Biochemist: Our target is acylphosphatase, with this sequence: MGLKQVQIFVRGRVQGVFFRASTQRESRRLGLSGWVRNRPDGGVEILAEGEEDQLKELASWAHRGPSAARVERVDVRWRSFSGDYFDFRIVE

The starting binder is a nanobody: DVQLVESGGGLVQPGGSLRLSCAASGFTIITNKMGWFRQAPGKEREFIGAIYRSEGYTFYAVSEKGRFTISRDNSKNTLYLQMNSLRPEDTAVYYCAANVKNEDKDWYDLYWGQGTLVTVSS

How does it sit on the target?

Structural biologist: Every structure and effect we discuss is predicted, and none rests on a binding measurement. Numbering is sequential along each chain, without an antibody scheme.

The binder's K33, F37, F47, A50, A97 and L110 gather around F86 in a target loop, and K33 hydrogen-bonds to target S33 and the F86 backbone. In CDR2, Y52 and F59 lie against target L3 and F81, while R53 forms a salt bridge with target E51. In CDR3, W107 meets R29 on a target helix, and Y108 rests on the adjoining L30 and G31.

Biochemist: Does binding survive F59I/L110R intact?

Structural biologist: No, it is predicted to weaken. Originally F59 covers target L3, F81 and G83, and L110 touches target F86 and D87. The mutant cannot be placed reliably, so its contacts are unknown. Either losing the ring or putting a charge beside F86 could be responsible.

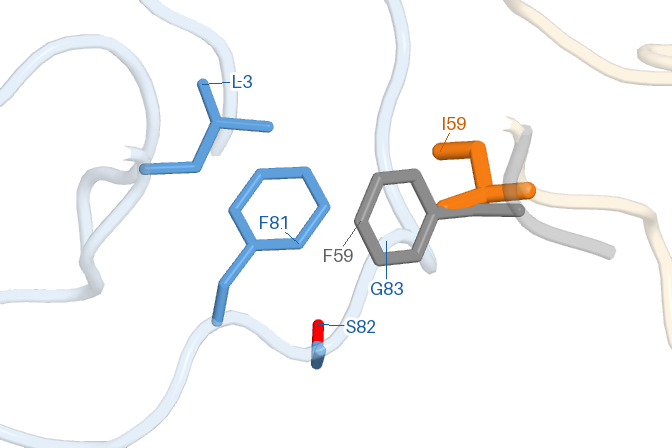
F59I beside target L3, F81, S82 and G83, with the old side chain gray, the new one orange and target residues blue. These views use one predicted model apiece and draw its polar contacts as dashes; a bond that most other predictions lack is treated as absent in the text.

Biochemist: How does A97Y compare with the starting design?

Structural biologist: It probably underperforms it. The binder's A97 sits against target F86, and no dependable pose emerges with tyrosine. I infer that a space suited to a methyl group cannot accommodate a ring.

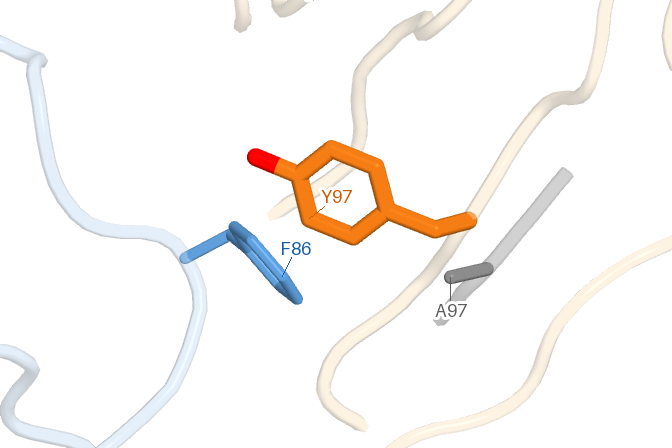
A97Y shown with target F86.

Biochemist: If A98W were the only difference, would binding remain the same?

Structural biologist: No, it would be expected to decrease. The binder's A98 only grazes target F86. The mutant's placement is uncertain, but so large a side chain may disturb the base of CDR3.

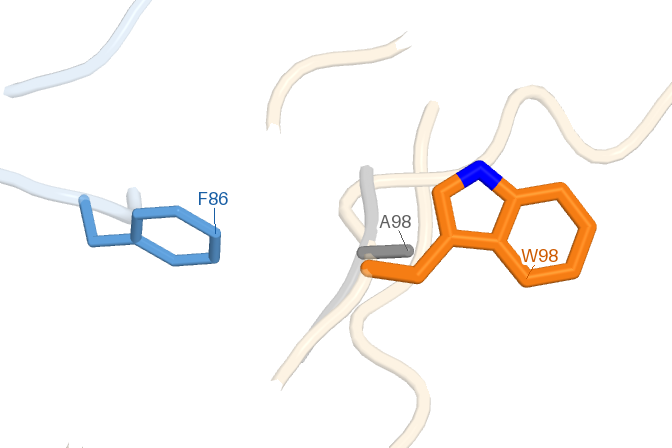
A98W beside target F86.

Biochemist: Does binding survive A98G?

Structural biologist: Yes, it is predicted to stay about the same. Glycine keeps alanine's marginal contact with target F86, suggesting that the methyl group contributes little. The starting sequence remains the best design so far.

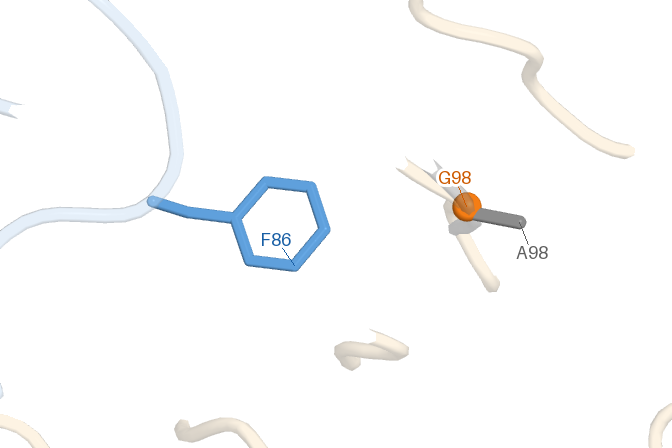
A98G beside target F86.

Biochemist: How does K33N/R53Y/A97S/Y108F fare?

Structural biologist: It probably does worse than the starting design. It alters the lysine bonded to target S33 and F86, the arginine paired with target E51, the alanine against F86 and the tyrosine on target L30 and G31. With no trustworthy pose, I cannot say which contacts survive or which mutation is to blame.

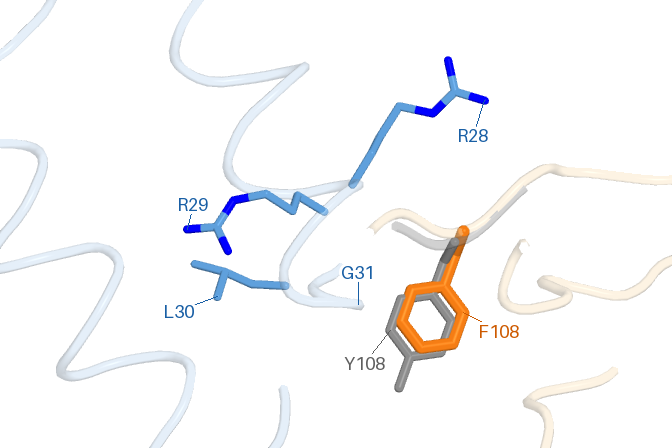
Y108F with target R28, R29, L30 and G31.

Biochemist: With N99Y/L110V as the only difference, would binding stay the same?

Structural biologist: No, predicted binding increases greatly, and this becomes the best design so far. Where N99 only brushes target F86, Y99 lies against target G31, F86 and D87 and hydrogen-bonds to the L32 backbone. V110 keeps leucine's contacts with F86 and D87. Elsewhere, binder W107 shifts from target R29 to R28, and binder F47 leaves F86.

Tyrosine plausibly suits this spot because its ring offers packing surface and its hydroxyl can bond to exposed backbone. Still, the mutations arrive together, so neither earns sole credit.

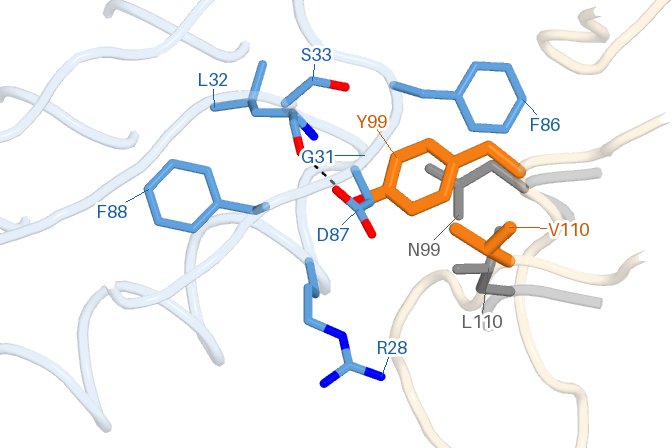
N99Y/L110V among target residues including G31, L32, F86 and D87.

Biochemist: Building on that pair, does binding survive F59Y/D106S/Y108F/V110W?

Structural biologist: No, it weakens sharply in the prediction. Beforehand, F59 covers the target's L3 and F81 patch, D106 grazes target R29, Y108 bonds through its backbone to target R28, and V110 touches target F86 and D87. The mutant has no reliable pose. Tryptophan might crowd F86, but that effect is not isolated.

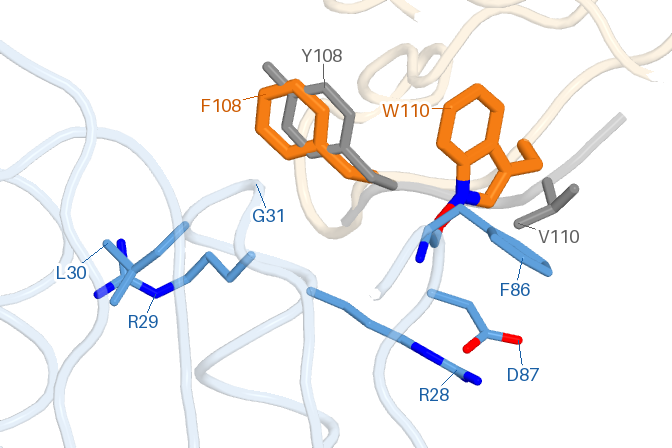
Y108F/V110W with target R28 through G31, F86 and D87.

Biochemist: How does W107D compare with the best design so far?

Structural biologist: It probably underperforms by a wide margin. W107 lies along target R25 and R28, whereas D107 hydrogen-bonds to the target's R29 backbone. Binder Y108 also loses its backbone-to-backbone bond with R28, and V110 its contact with target D87. An acid looks attractive near arginines, yet no salt bridge appears. Packing against their long side chains seems to matter more here.

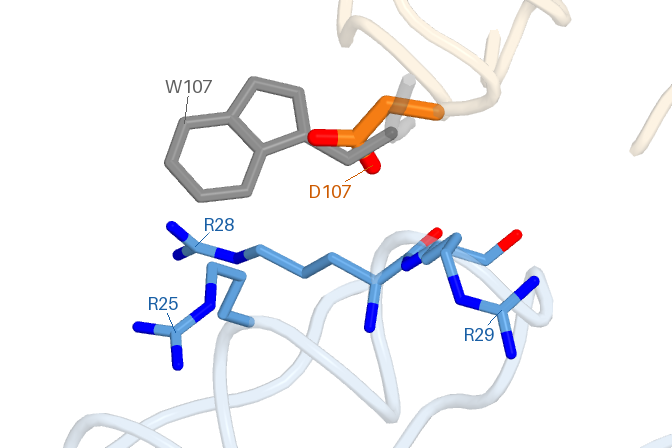
W107D with target R25, R28 and R29.

Biochemist: Would K101L/D104S/D106G/W107V leave binding unchanged?

Structural biologist: No, it is predicted to increase, and all four mutations carry forward. V107 rests against target R28 and R29, where tryptophan meets R25 and R28, so a smaller nonpolar residue can still engage this helix. Binder position 106 skims R29 before and after, while 101 and 104 have no lasting target contact in either design. Changes in loop charge or flexibility may help, but the contributions cannot be separated.

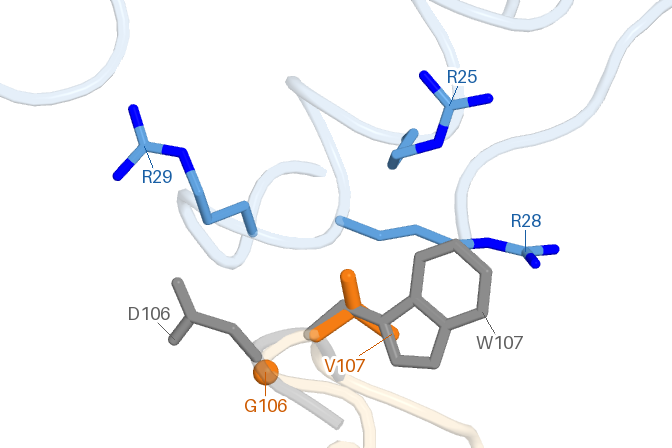
W107V/D106G with target R25, R28 and R29.

Biochemist: Does binding withstand A50K/A98G/Y99L/V110I?

Structural biologist: No, modelled binding falls steeply, and the mutant finds no convincing placement. All four original residues border target F86. Leucine lacks the ring and hydroxyl of Y99, which also engages target G31, L32 and D87, and lysine puts a long, charged chain where A50 meets F86. Either could be costly.

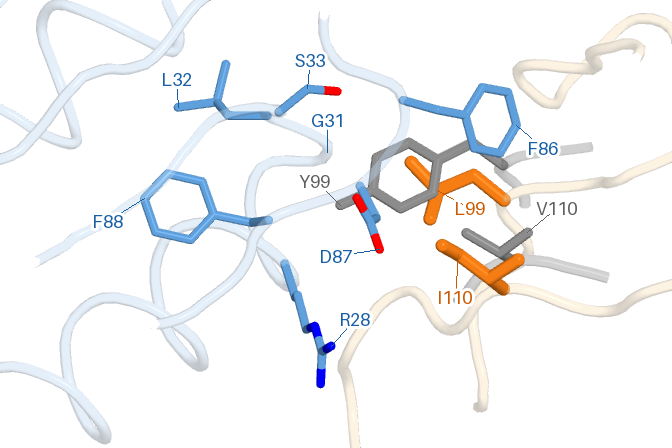
Y99L/V110I among target residues including G31, L32, F86 and D87.

Biochemist: How do you rate A97M?

Structural biologist: It probably falls far short of the best design so far. Methionine still touches target F86, as alanine does, but binder V110 loses that contact and binder K33 loses a bond to the target's Y85 backbone. A new contact between binder Y57 and target L3 apparently cannot compensate. Together with A97Y, this suggests that bulk at 97 disrupts the fit around F86.

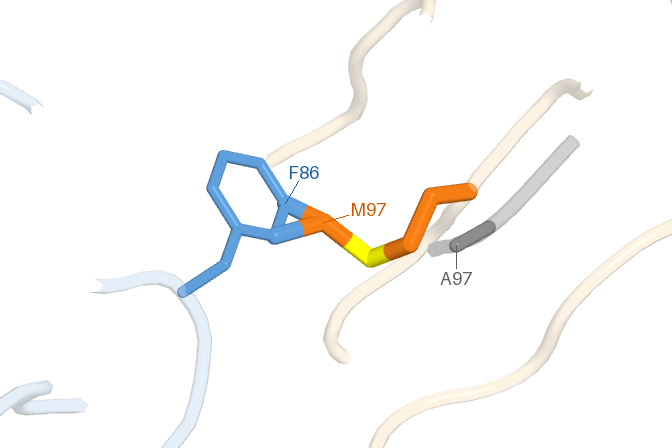
A97M beside target F86.

Biochemist: If S54N were the only change, would binding remain the same?

Structural biologist: No, it would be expected to increase, so N54 joins the best design so far. Serine has no steady target contact, and asparagine only just reaches target E51, which hardly explains the gain. Farther away, binder D109 gains a salt bridge with target R28 and the Y108 backbone gains a hydrogen bond to it, although binder K105 brings a like charge close. The benefit may be indirect.

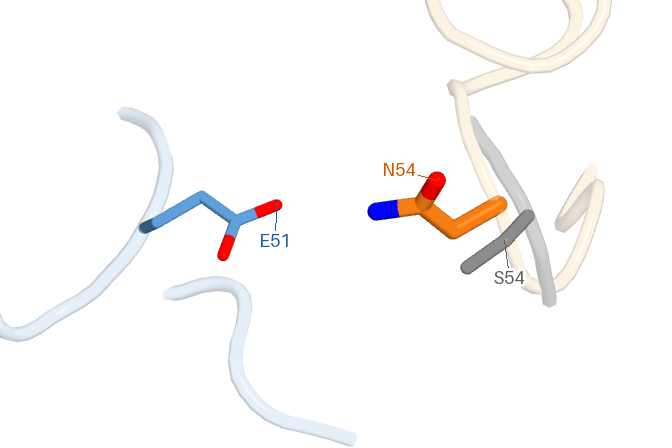
S54N beside target E51.

Biochemist: Does binding survive R53W/Y57T/Y99I/V107L intact?

Structural biologist: No, it is predicted to weaken. W53 gives up arginine's salt bridge with target E51, and T57 loses tyrosine's contact with target M1. I99 retains target F86 but loses G31, D87 and the L32 backbone bond. L107 keeps target R28 and R29 but not R25. The interface thins in several places, so no single loss can take the blame.

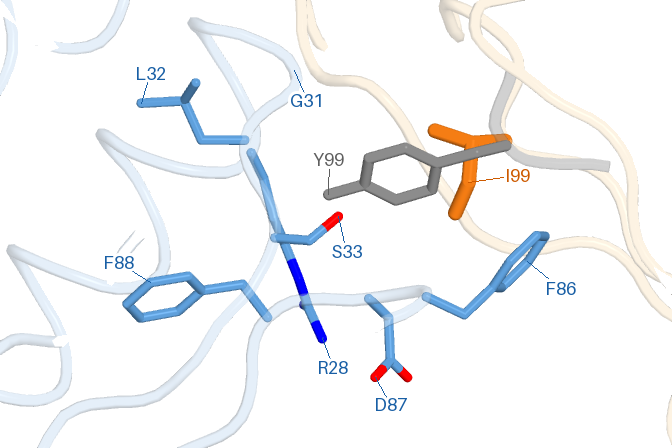
Y99I among target residues including G31, L32, F86 and D87.

Biochemist: How does F59Y alone compare?

Structural biologist: It probably matches the best design so far, and is not carried forward. Tyrosine keeps phenylalanine's contacts with target L3, F81 and G83, though not M1. The shared ring appears to do the work, with no evident benefit from the hydroxyl.

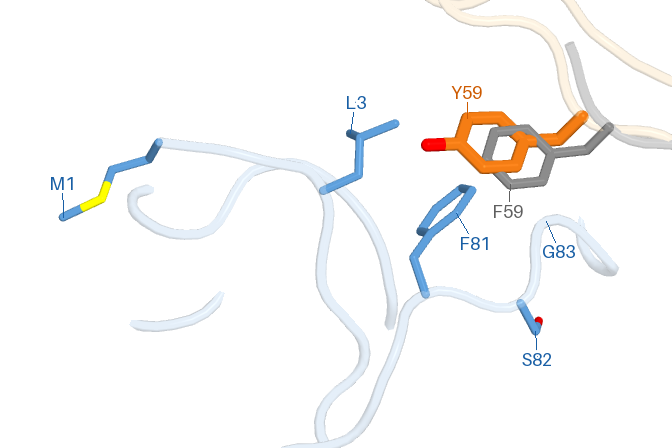
F59Y with target M1, L3, F81, S82 and G83.

Biochemist: Would binding stay the same with just Y57W?

Structural biologist: Yes, it is expected to be about the same, and Y57 stays. Either ring rests on target M1, so the larger one finds no new partner. Target R28 loses a hydrogen bond from the binder's Y108 backbone but is also relieved of nearby binder K105, changes that may offset each other.

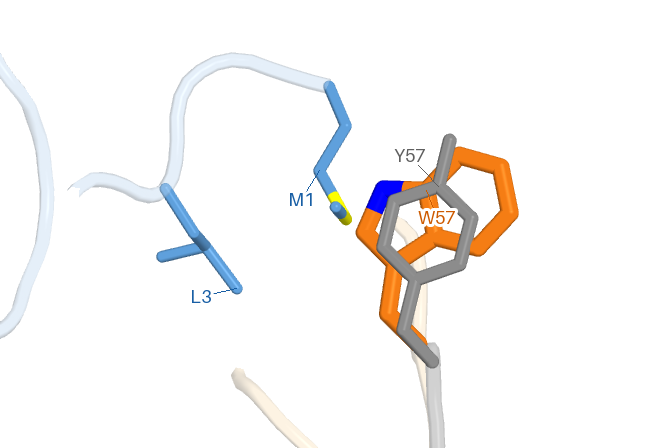
Y57W with target M1 and L3.

Biochemist: Does binding hold up under F59Y/K105E/V107Y/Y108L?

Structural biologist: No, computed binding weakens greatly. Y59 keeps target L3 and F81 but loses M1 and G83. E105 merely grazes target R25, to which the K105 backbone bonds. Y107 touches only target R28, where valine spans R25, R28 and R29. L108 retains the backbone-to-backbone bond with R28 but loses the other bond and the packing on target L30 and G31. Binder K33 also lets go of target Y85. Since F59Y alone is tolerated, I suspect the CDR3 mutations.

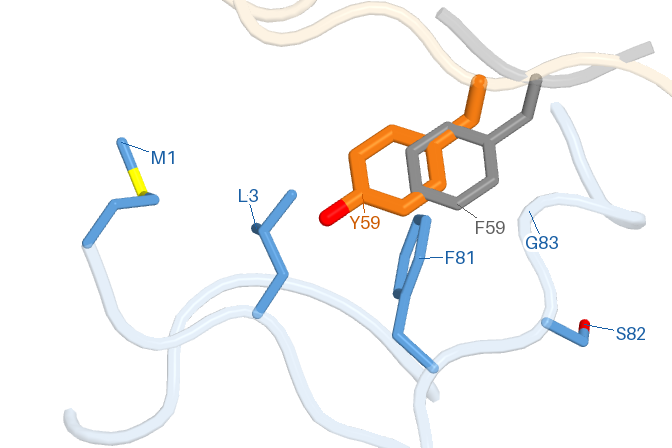
F59Y beside target M1, L3, F81, S82 and G83.

Biochemist: What is your assessment of G35W/F59Y/D109L/V110L?

Structural biologist: It probably performs far worse than the best design so far. In that design, G35 skims target F86, F59 covers the target's L3 and F81 patch, D109 pairs with target R28, and V110 meets target F86 and D87. The mutant's own pose is unresolved. Leucine cannot make the salt bridge, and tryptophan may not fit where glycine sits, but both explanations are inferences.

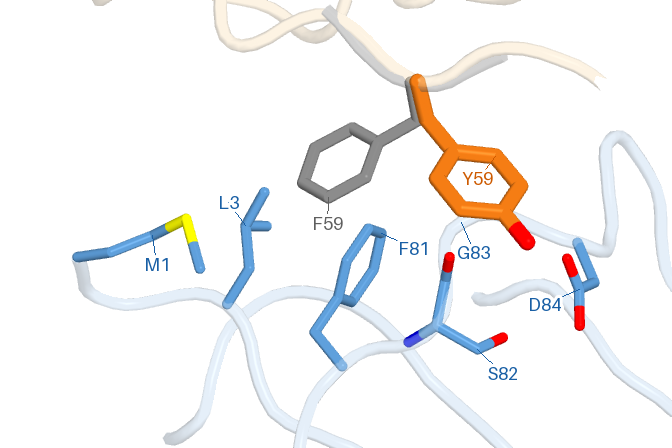
F59Y, with the mutant overlaid on the earlier design's pose, near target M1, L3 and F81 through D84.

Biochemist: If F59L were the only difference, would binding remain the same?

Structural biologist: No, a large decrease is predicted. Of phenylalanine's target partners M1, L3, F81 and G83, leucine keeps only G83. Binder Y57 picks up L3 and F81, apparently without making up the loss. Target R28 also loses its salt bridge with binder D109, a bond from binder Y108 and its proximity to binder K105. Given that tyrosine is tolerated, this patch seems to need a broad, flat ring beyond hydrophobicity alone.

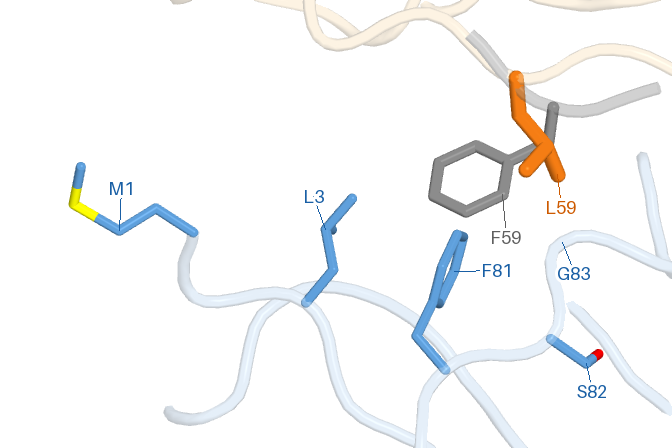
F59L with target M1, L3, F81, S82 and G83.

Biochemist: Does binding survive K33M intact?

Structural biologist: Yes, it is predicted to be essentially intact, though without a gain K33 stays. Methionine keeps the packing against target F86 but loses lysine's hydrogen bonds to target S33 and the Y85 and F86 backbone. Binder R53 trades its salt bridge with target E51 for a bond to the target's G31 backbone, and binder K105 is no longer close to target R28. Lysine's hydrocarbon stem may matter more than its charged tip, or the rearrangement may compensate.

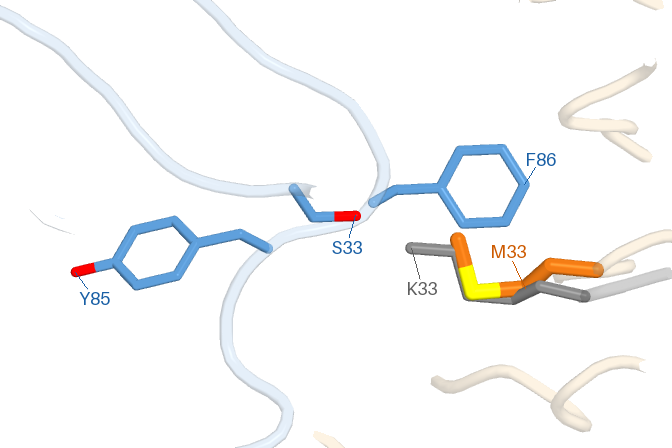
K33M with target S33, Y85 and F86.

Biochemist: Which design comes out best overall?

Structural biologist: The one carrying S54N/N99Y/K101L/D104S/D106G/W107V/L110V. It is predicted to bind far better than the starting design, and its interface is modelled with confidence.

Its sequence is: DVQLVESGGGLVQPGGSLRLSCAASGFTIITNKMGWFRQAPGKEREFIGAIYRNEGYTFYAVSEKGRFTISRDNSKNTLYLQMNSLRPEDTAVYYCAAYVLNESKGVYDVYWGQGTLVTVSS

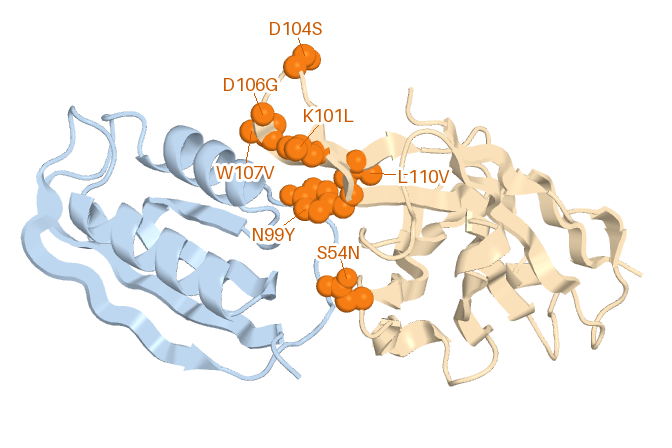
The whole final complex, with the target pale blue, the binder pale orange and side chains that differ from the start as orange spheres.

Biochemist: What does this target want from a binder?

Structural biologist: The predictions favor a close fit around target F86, supplied by binder K33, F37, A50, A97, Y99 and V110. That means alanine at 97, a long side chain such as lysine or methionine at 33, and tyrosine at 99 together with valine at 110, a benefit seen only as a pair.

Over target L3 and F81, they favor an aromatic ring at binder position 59, phenylalanine or tyrosine, alongside Y52. Along the target helix, the preferred design has nonpolar V107 against the arginines, Y108 bonding through its backbone to target R28, and D109 pairing with that same arginine. Asparagine is favored at binder position 54, perhaps for indirect reasons.

They argue against bulk at binder positions 97 and 98, leucine in place of the ring at 59, and aspartate at 107, however inviting the target's nearby positive charges look.